Shaping an antibody interface against Pcc1

A helical protein surface that mixes hydrophobic side chains with charged ones poses a double problem: a binder must cover the former closely while compensating any charge it shields from water. Here the target is the transcription factor Pcc1 from Methanomicrobia, possibly a single domain of it, and the binder is an antibody Fv. Every structure and every effect on binding described here comes from computation rather than experiment.

Target: MRGRAEIIFELPDSEVVLNALKPELDDDLHRGRVEIRAANNGLLLTVEGDDVVSLRAALNTWLRLVRICVEMIEI

Starting Fv: VH: QVQLLQSGAELVRPGASVTLSCKASGYIFTYEFVHWVKQTPVRGLDWIGAFSIKLSLAASNQKVKGRAILTADKSSSTAYMELRSLTSEDSAVYYCTRQDVDTGKQVWGTGTTVTVSS VL: DVLMTQTPLSLPVSLGGQASISCRSSQSLLNSILQNRLEWYLQKPGQSPKLLIYKISNRESGVPDRFSGSGSGTDFTLKISRVETEDLGVYYCFQRAYKQKTFGGGTKLEIK

In silico complex, binder last:
């Protein structure tokens, strides 16, 4: 079972958060199944998984990374 | 189980720099913030800054911006704070603390005393 | 920066009595993305600070239920019922709702 999740984070200065997260895309163990983009008033996170377990793992990882950015970066 | 081993007491001259270290032993958090906190009798606790080991991001108190450099060595589980251009106002006990991002669980070091002689 | 003002600076209480400590922020903690990030710490003599309360009112694991936190916006309170000798020390409020994190000035709890 394949899965896809799209999450919108409504936050100011989404470009700053995007730039902090970009390097982690190169190191993601989920091998290119993650995409992030800045939008007008938010950050769009897209995650794909080949099964529920891999999808959950990717989501947990990237939600945690976004949380770290929100705590460390003035937004 | 987790212990934070902080570097020993420092006696330094005004204008010099000092580097404080904070090494985790035992259990290591998967994702964590490392915070540095200053304590003096007059002001009590002051937050100095934080470092995310995972993202290599640093934030610091504006009062020490440019003087406080926060880093870490992931392979040795050691966090560092370099404080430059010391004055007597920097004489204090400096704590490190590690906080797990997921659970919020905290571990505190025992502090490093820095004395800046006039 | 968000200034955190604690009152009183010194709080004498009787054993078994009740203590109430006030913390006021110069800016509403509701205005930040990390709303409600208000914490209380106790530093006992000779020890490192220890987290008691997080997110205004949640007790950290191992903290007795005689500790309670409350408040919202700019006004926050820590209450301690049935004060014991183990409760003596300096209490600090701490906000981490904003990037520039700030402690209150501290309140020393002591026996009359």
């Amino acid at each position: 079972m394949r899965g896809r999740a799209e999450i919108i984070f409504e936050l100011p200065d989404s470009e700053v958060v995007l730039n902090a997260l970009k390097p982690e895309l190169d190191d993601d163990l989920h091998r290119g199944r993650v995409e992030i983009r800045a939008a007008n008033n938010g950050l769009l996170l897209t995650v794909e998984g080949d099964d529920v377990v891999s999808l959950r793992a990717a989501l947990n990882t990237w939600l945690r990374l976004v949380r770290i950015c929100v705590e460390m970066i003035e937004i | 189980q987790v212990q934070l081993l902080q570097s020993g007491a420092e006696l330094v001259r005004p204008g010099a720099s000092v580097t404080l270290s904070c090494k985790a032993s035992g259990y290591i958090f998967t994702y964590e913030f490392v915070h540095w906190v200053k304590q003096t009798p007059v002001r009590g606790l002051d937050w100095i800054g934080a470092f995310s080991i995972k993202l290599s991001l640093a934030a610091s108190n504006q009062k020490v911006k440019g003087r406080a450099i926060l880093t870490a060595d992931k392979s040795s589980s050691t966090a560092y704070m370099e404080l430059r251009s010391l004055t007597s106002e920097d004489s204090a006990v400096y704590y490190c603390t590690r906080q797990d991002v997921d659970t919020g669980k905290q571990v505190w070091g025992t502090g490093t005393t820095v004395t800046v002689s006039s | 920066d968000v200034l955190m003002t604690q009152t009183p600076l010194s709080l004498p209480v009787s054993l078994g009595g009740q203590a109430s400590i006030s913390c006021r922020s110069s800016q509403s903690l509701l205005n930040s993305i990390l709303q409600n990030r208000l914490e209380w710490y106790l530093q006992k003599p000779g020890q490192s600070p220890k987290l008691l309360i997080y997110k205004i009112s949640n007790r950290e694991s191992g903290v007795p239920d005689r500790f309670s936190g409350s408040g919202s916006g700019t006004d926050f309170t820590l209450k301690i019922s049935r004060v014991e000798t183990e409760d003596l020390g300096v209490y600090y409020c701490f906000q981490r709702a904003y990037k520039q994190k700030t402690f209150g000035g501290g309140t020393k709890l002591e026996i009359k």

Numbering is sequential along each chain. Binder residues are marked VH or VL, and unmarked residues belong to the target. Each design mutates the running best, initially the starting Fv.

The first design is VH A50S/S52W/K54V, in CDR-H2. VH A50 and S52 rest against M72, while VH K54 contacts L65 and forms a salt bridge with E24. Binding is expected to decrease sharply, and the starting Fv stands. No reliable complex emerges; crowding by tryptophan and loss of the ion pair are both plausible causes.

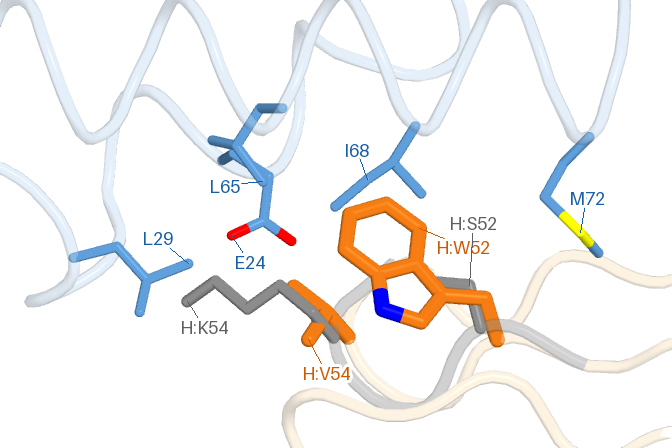
VH S52W/K54V near target E24, L65 and M72, with old side chains gray, new ones orange and target residues blue. In every panel, a dashed line is a polar contact in that particular model; the description keeps to bonds found in a majority of the models.

The next design combines VH F33I with VL Y98F/K99F. VH F33 covers I68, E71 and M72, VL K99 touches E74, and VL Y98 has no stable partner. These mutations raise predicted affinity and are carried forward. VH I33 keeps the same partners and VL F98 remains unengaged, but VL F99 spans M72, I73 and E74. That added hydrophobic coverage may explain the gain, although no mutation is isolated.

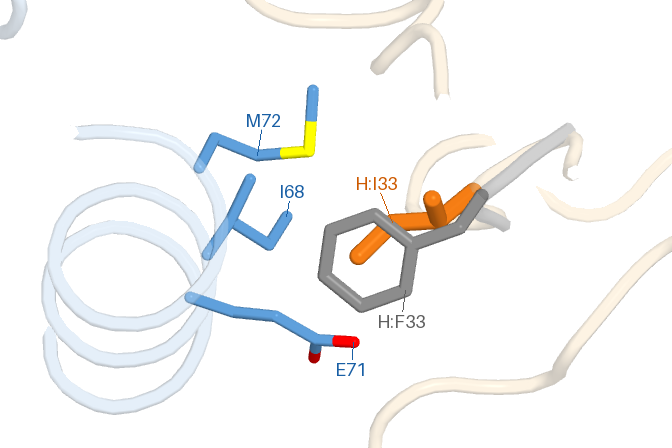
VH F33I beside target I68, E71 and M72.

VH V101I is then paired with the reversion VL F99K. VH V101, in CDR-H3, lies against R64, R67 and I68, with a backbone hydrogen bond to R67. Predicted affinity holds steady, and neither mutation is kept. Isoleucine preserves valine's contacts, while lysine reaches only E74 and VH L57 loses I73. A small gain and a small loss may be cancelling.

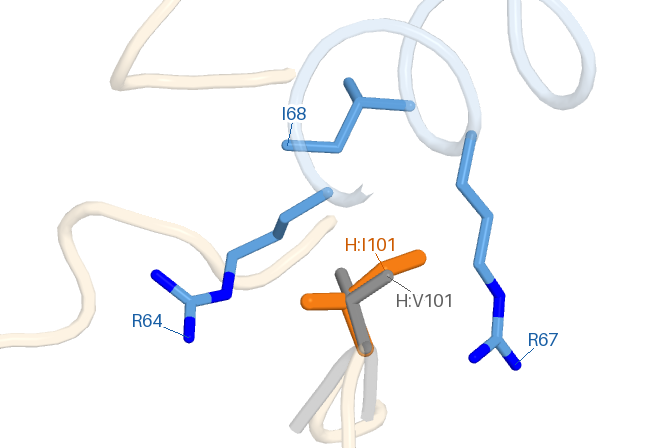
VH V101I beside target R64, R67 and I68.

VH I33L/D102N with VL K101S alters the isoleucine over I68, E71 and M72, an aspartate paired with R64, and a lysine grazing E71. Binding is expected to fall far below the running best. The complex cannot be placed reliably, perhaps because two charges complementary to the target disappear together.

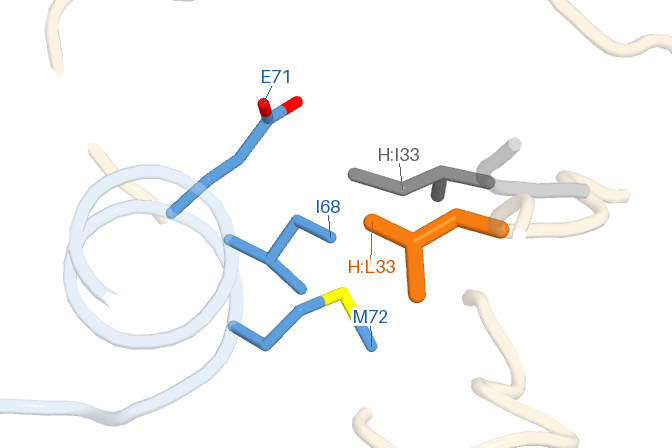
VH I33L overlaid on the earlier pose, near target I68, E71 and M72.

VH S52Y/A58R/A59Q enlarges a serine that touches M72 and two alanines that only brush it. Introducing these mutations lowers predicted affinity. VH Y52 adds I68, VH Q59 hydrogen-bonds to the E71 backbone, and VH L57 gains C69. However, VH I33 loses E71, VH L55 loses I68 and VL L34 loses V70, suggesting that the extra bulk displaces established contacts.

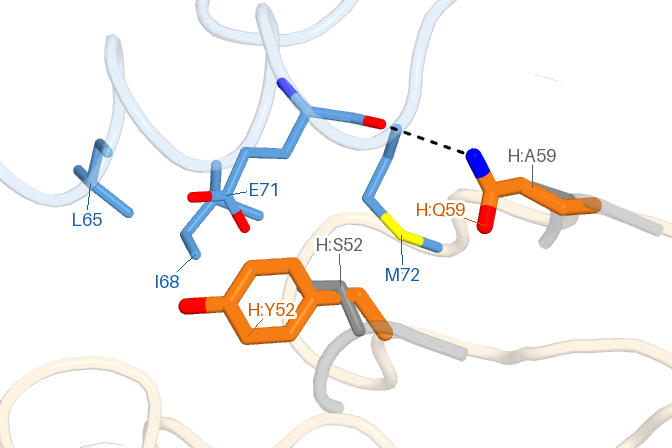
VH S52Y/A59Q near target I68, E71 and M72.

VH V101I returns, again replacing the valine against R64, R67 and I68, now with VL K101R at the lysine grazing E71. Predicted affinity improves, making this the running best. VL R101 forms a salt bridge with E71 and a hydrogen bond to its backbone; VH I101 keeps valine's partners, and VH L55 gains L21. Arginine's long reach and multiple donors offer the likeliest explanation, though isoleucine may contribute.

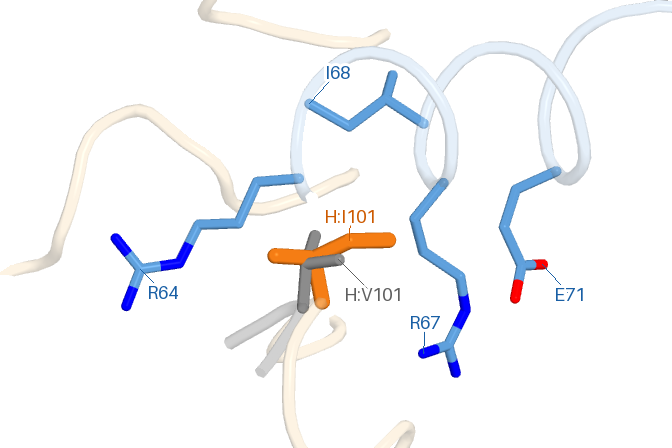
VH V101I among target R64, R67, I68 and E71.

VH F51D with VL R96S replaces a phenylalanine marginal to M72 and an arginine paired with E71. Binding is expected to stay level, so the running best is retained. VL S96 makes no lasting contact and VH I101 loses its backbone bond to R67, but VL R37 takes up a salt bridge with E71, possibly compensating.

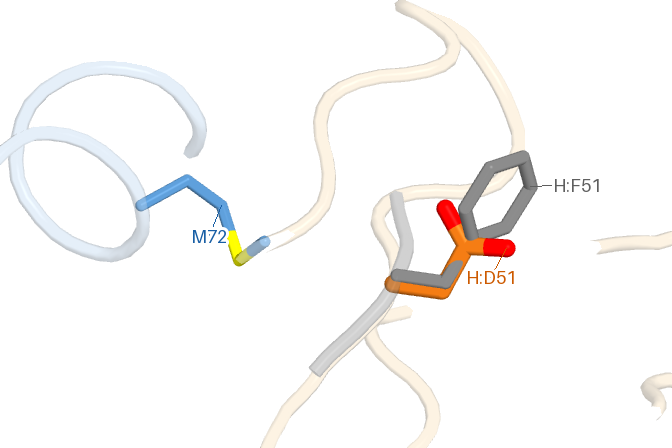
VH F51D beside target M72.

VH A50P/S52Y with VL R101G changes two small residues against M72 and the arginine holding E71. These mutations greatly lower predicted affinity, leaving no dependable model of the complex. Proline may distort the backbone, tyrosine may crowd M72, and glycine cannot supply arginine's bonds.

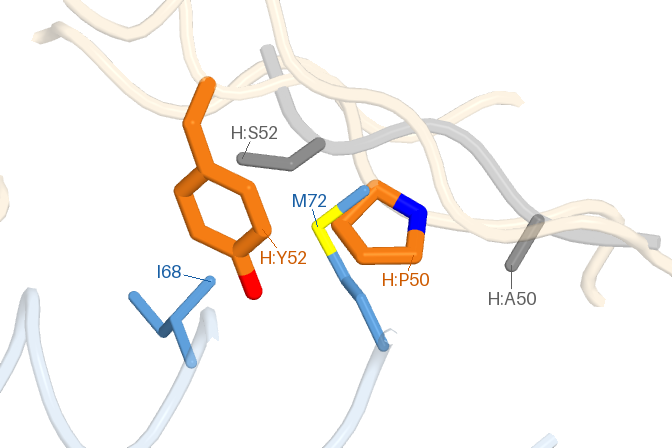
VH A50P/S52Y near target I68 and M72.

VH L55R/I101Y with VL F99R replaces the leucine against L21, E24, L65 and I68, the isoleucine against R64, R67 and I68, and the ring spanning M72 to E74. Predicted affinity declines steeply, and the binding mode becomes uncertain. Although both arginines could seek nearby glutamates, placing charge on largely hydrophobic patches is probably costly.

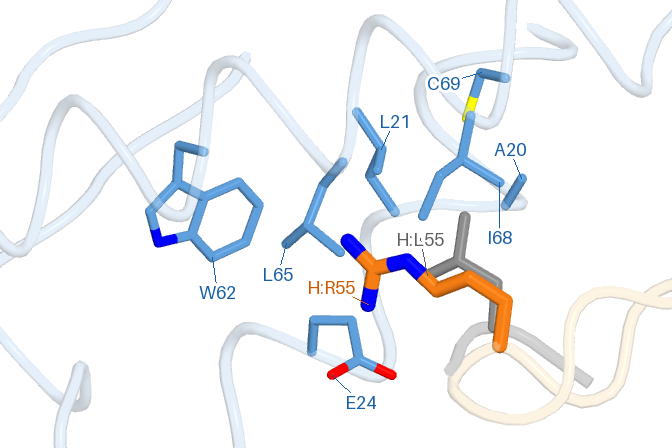
VH L55R overlaid on the earlier pose, near target L21, E24, L65 and I68.

VH I33R/A50K/I101Y changes the isoleucine on E71 and M72, the alanine on M72, and the isoleucine beside R67. A large decrease in binding is expected. No convincing arrangement is found; two long cations may fit poorly around methionine, and tyrosine may be too large for its site.

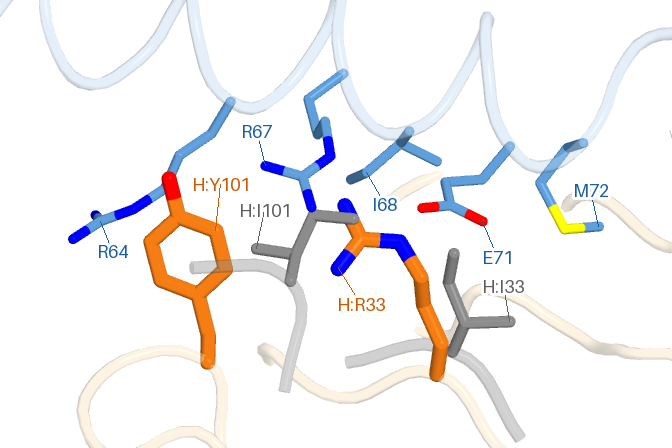
VH I33R/I101Y overlaid on the earlier pose, near target R67, I68, E71 and M72.

In VH Y31F/Q106M with VL F99Y, the original VH Y31 touches only R64, VH Q106 has no stable partner, and VL F99 spans M72 to E74. The mutations raise predicted affinity and become the running best. VH F31 now contacts T61, R64, L65 and I68, while the other two positions are unchanged in their contacts. Removing the hydroxyl plausibly lets the ring settle onto the helix.

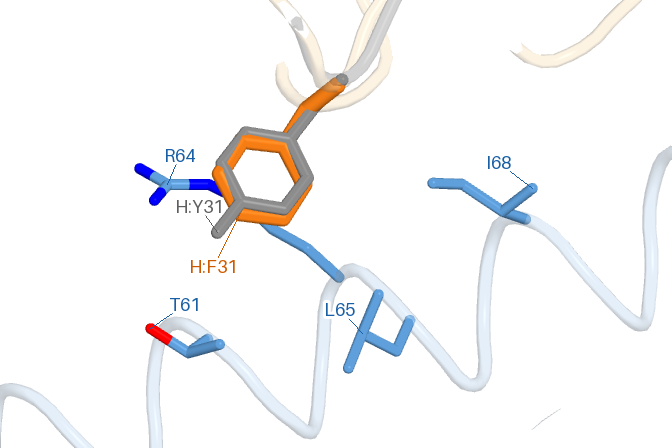
VH Y31F beside target T61, R64, L65 and I68.

VH F31Y/Q99L with VL Y99H restores that hydroxyl, removes a glutamine hydrogen-bonded to E71, and shrinks the ring over M72 to E74. Predicted affinity declines. VH Y31 loses T61 and VH L99 scarcely reaches E71. VL H99 hydrogen-bonds to the M72 backbone, but this apparently cannot offset the losses.

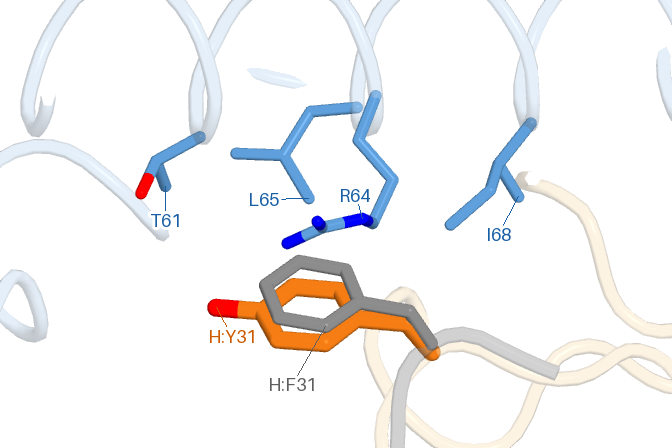
VH F31Y beside target T61, R64, L65 and I68.

VH Q99E/I101V with VL Y99K alters the same glutamine and VL tyrosine, along with the isoleucine on R64, R67 and I68. Binding is expected to decrease. VH E99 puts negative charge beside E71, VH V101 misses R64, and VL K99 retains only E74. Repulsion and reduced coverage probably both contribute.

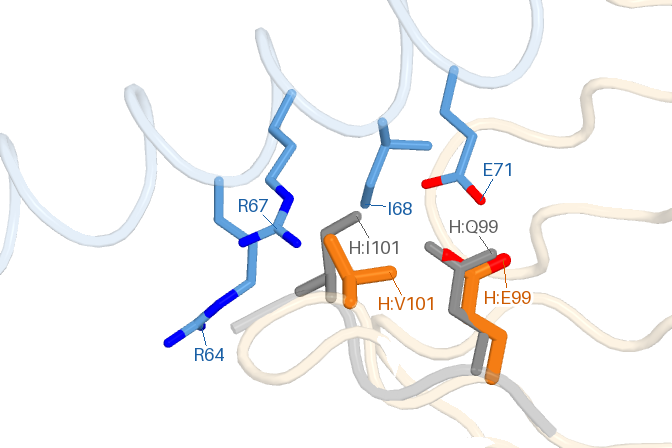
VH Q99E/I101V near target R64, R67, I68 and E71.

VH S52L/L55W enlarges the serine on M72 and the leucine on E24, L65 and I68. The pair lowers predicted affinity markedly and yields no trustworthy complex. Both replacements are hydrophobic, so size or shape is the likelier obstacle.

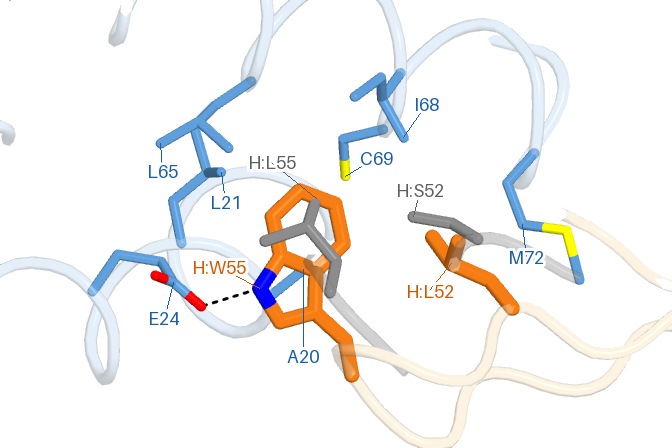
VH S52L/L55W near target E24, L65, I68 and M72.

VH L55I/I101L with VL Y99S swaps isomers on either side of I68 and removes the ring over M72 to E74. Predicted affinity declines. VH I55 loses L65, whereas VH L101 keeps isoleucine's partners. VL S99 hydrogen-bonds to E74 but gives up M72 and I73, and VL R96 approaches the like-charged R67. The new polar bonds seem insufficient to replace hydrophobic contact.

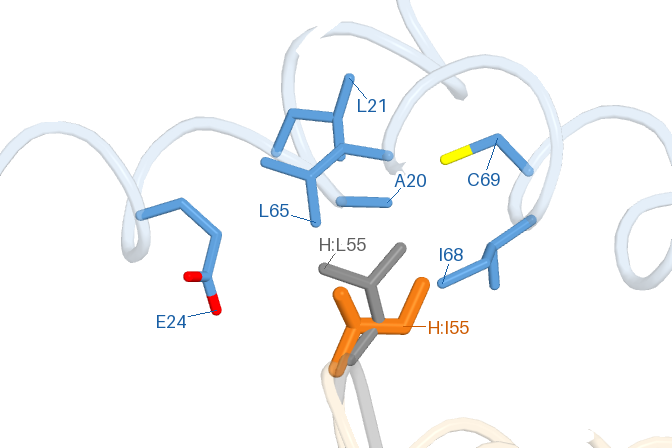
VH L55I among target E24, L65 and I68.

VH L55R/A58M/I101Y revisits the two residues flanking I68 and changes an alanine that skims M72. Binding is expected to decrease greatly, with no well-defined complex. VH L55R/I101Y thus accompanies a large predicted loss even with the VL 99 ring intact, though neither mutation can be blamed individually.

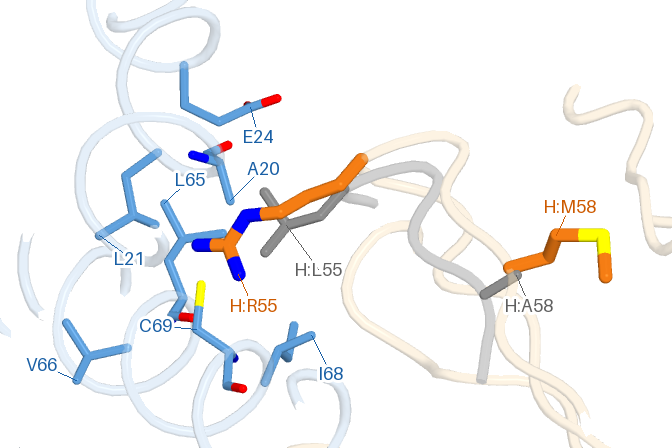
VH L55R/A58M overlaid on the earlier pose, near target L21, E24, L65 and I68.

VL Q35P/Y99F changes a glutamine without stable contacts and the tyrosine over M72 to E74. Predicted affinity is essentially maintained, and the running best stands. Phenylalanine covers the same residues, so the hydroxyl appears dispensable. This points to VH Y31F as the main source of the earlier gain, without excluding VH Q106M.

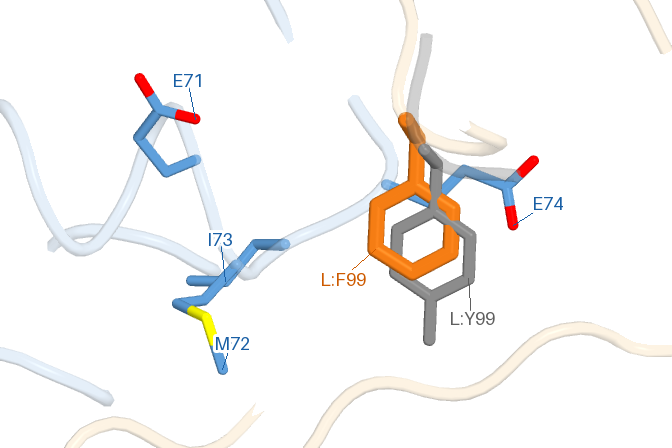
VL Y99F beside target M72, I73 and E74.

VH Q99F/I101A with VL I33F replaces the glutamine bonded to E71, the isoleucine on R64, R67 and I68, and an isoleucine on V70. Predicted affinity declines sharply. The binder shifts: VH F99 finds no steady partner, VH A101 only grazes R67, and although VL F33 retains V70, VL L34 loses it and VL R96 loses E71. Weakening the CDR-H3 anchors probably unsettles the wider interface.

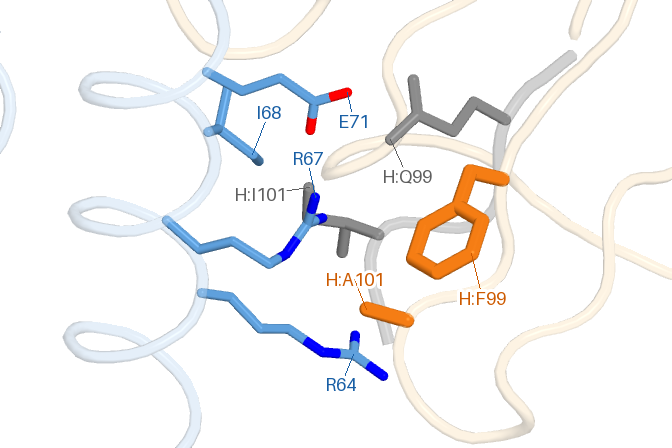
VH Q99F/I101A near target R64, R67, I68 and E71.

The best design overall carries VH Y31F/F33I/V101I/Q106M and VL Y98F/K99Y/K101R. It is predicted to bind far better than the starting Fv, with moderate confidence in the modelled interface.

Final Fv: VH: QVQLLQSGAELVRPGASVTLSCKASGYIFTFEIVHWVKQTPVRGLDWIGAFSIKLSLAASNQKVKGRAILTADKSSSTAYMELRSLTSEDSAVYYCTRQDIDTGKMVWGTGTTVTVSS VL: DVLMTQTPLSLPVSLGGQASISCRSSQSLLNSILQNRLEWYLQKPGQSPKLLIYKISNRESGVPDRFSGSGSGTDFTLKISRVETEDLGVYYCFQRAFYQRTFGGGTKLEIK

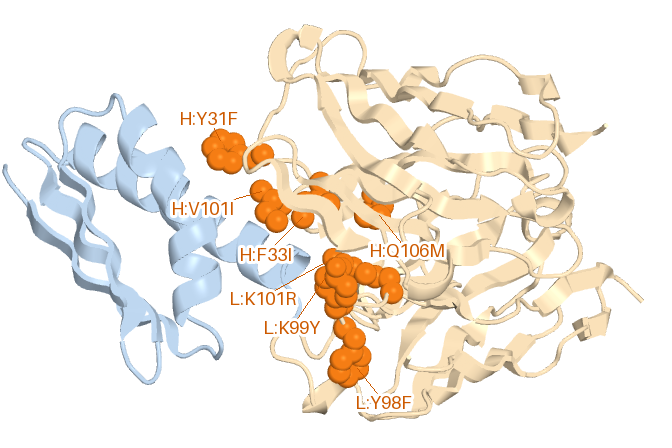
The final complex, with the target pale blue, the binder pale orange and side chains differing from the start as orange spheres.

For this target, the predictions favor closely fitted hydrophobic residues bordered by complementary charges. Around L65 and I68, they favor phenylalanine at VH 31, leucine at VH 55 and a medium branched side chain at VH 101. M72 is best enclosed by VH I33 and L57, small residues at VH 50 and 52, and phenylalanine or tyrosine at VL 99, while VL I33 and L34 cover V70. E71 suits hydrogen-bond donors and cations, notably VH Q99 and VL R101, with VL R96 apparently more replaceable; VH K54 and D102 complement E24 and R64. The predictions disfavor extra bulk at VH 50, 52 and 55, tyrosine or alanine at VH 101, charge on the hydrophobic patches, and an acid beside E71. Because mutations always come in combination, these preferences remain inferences.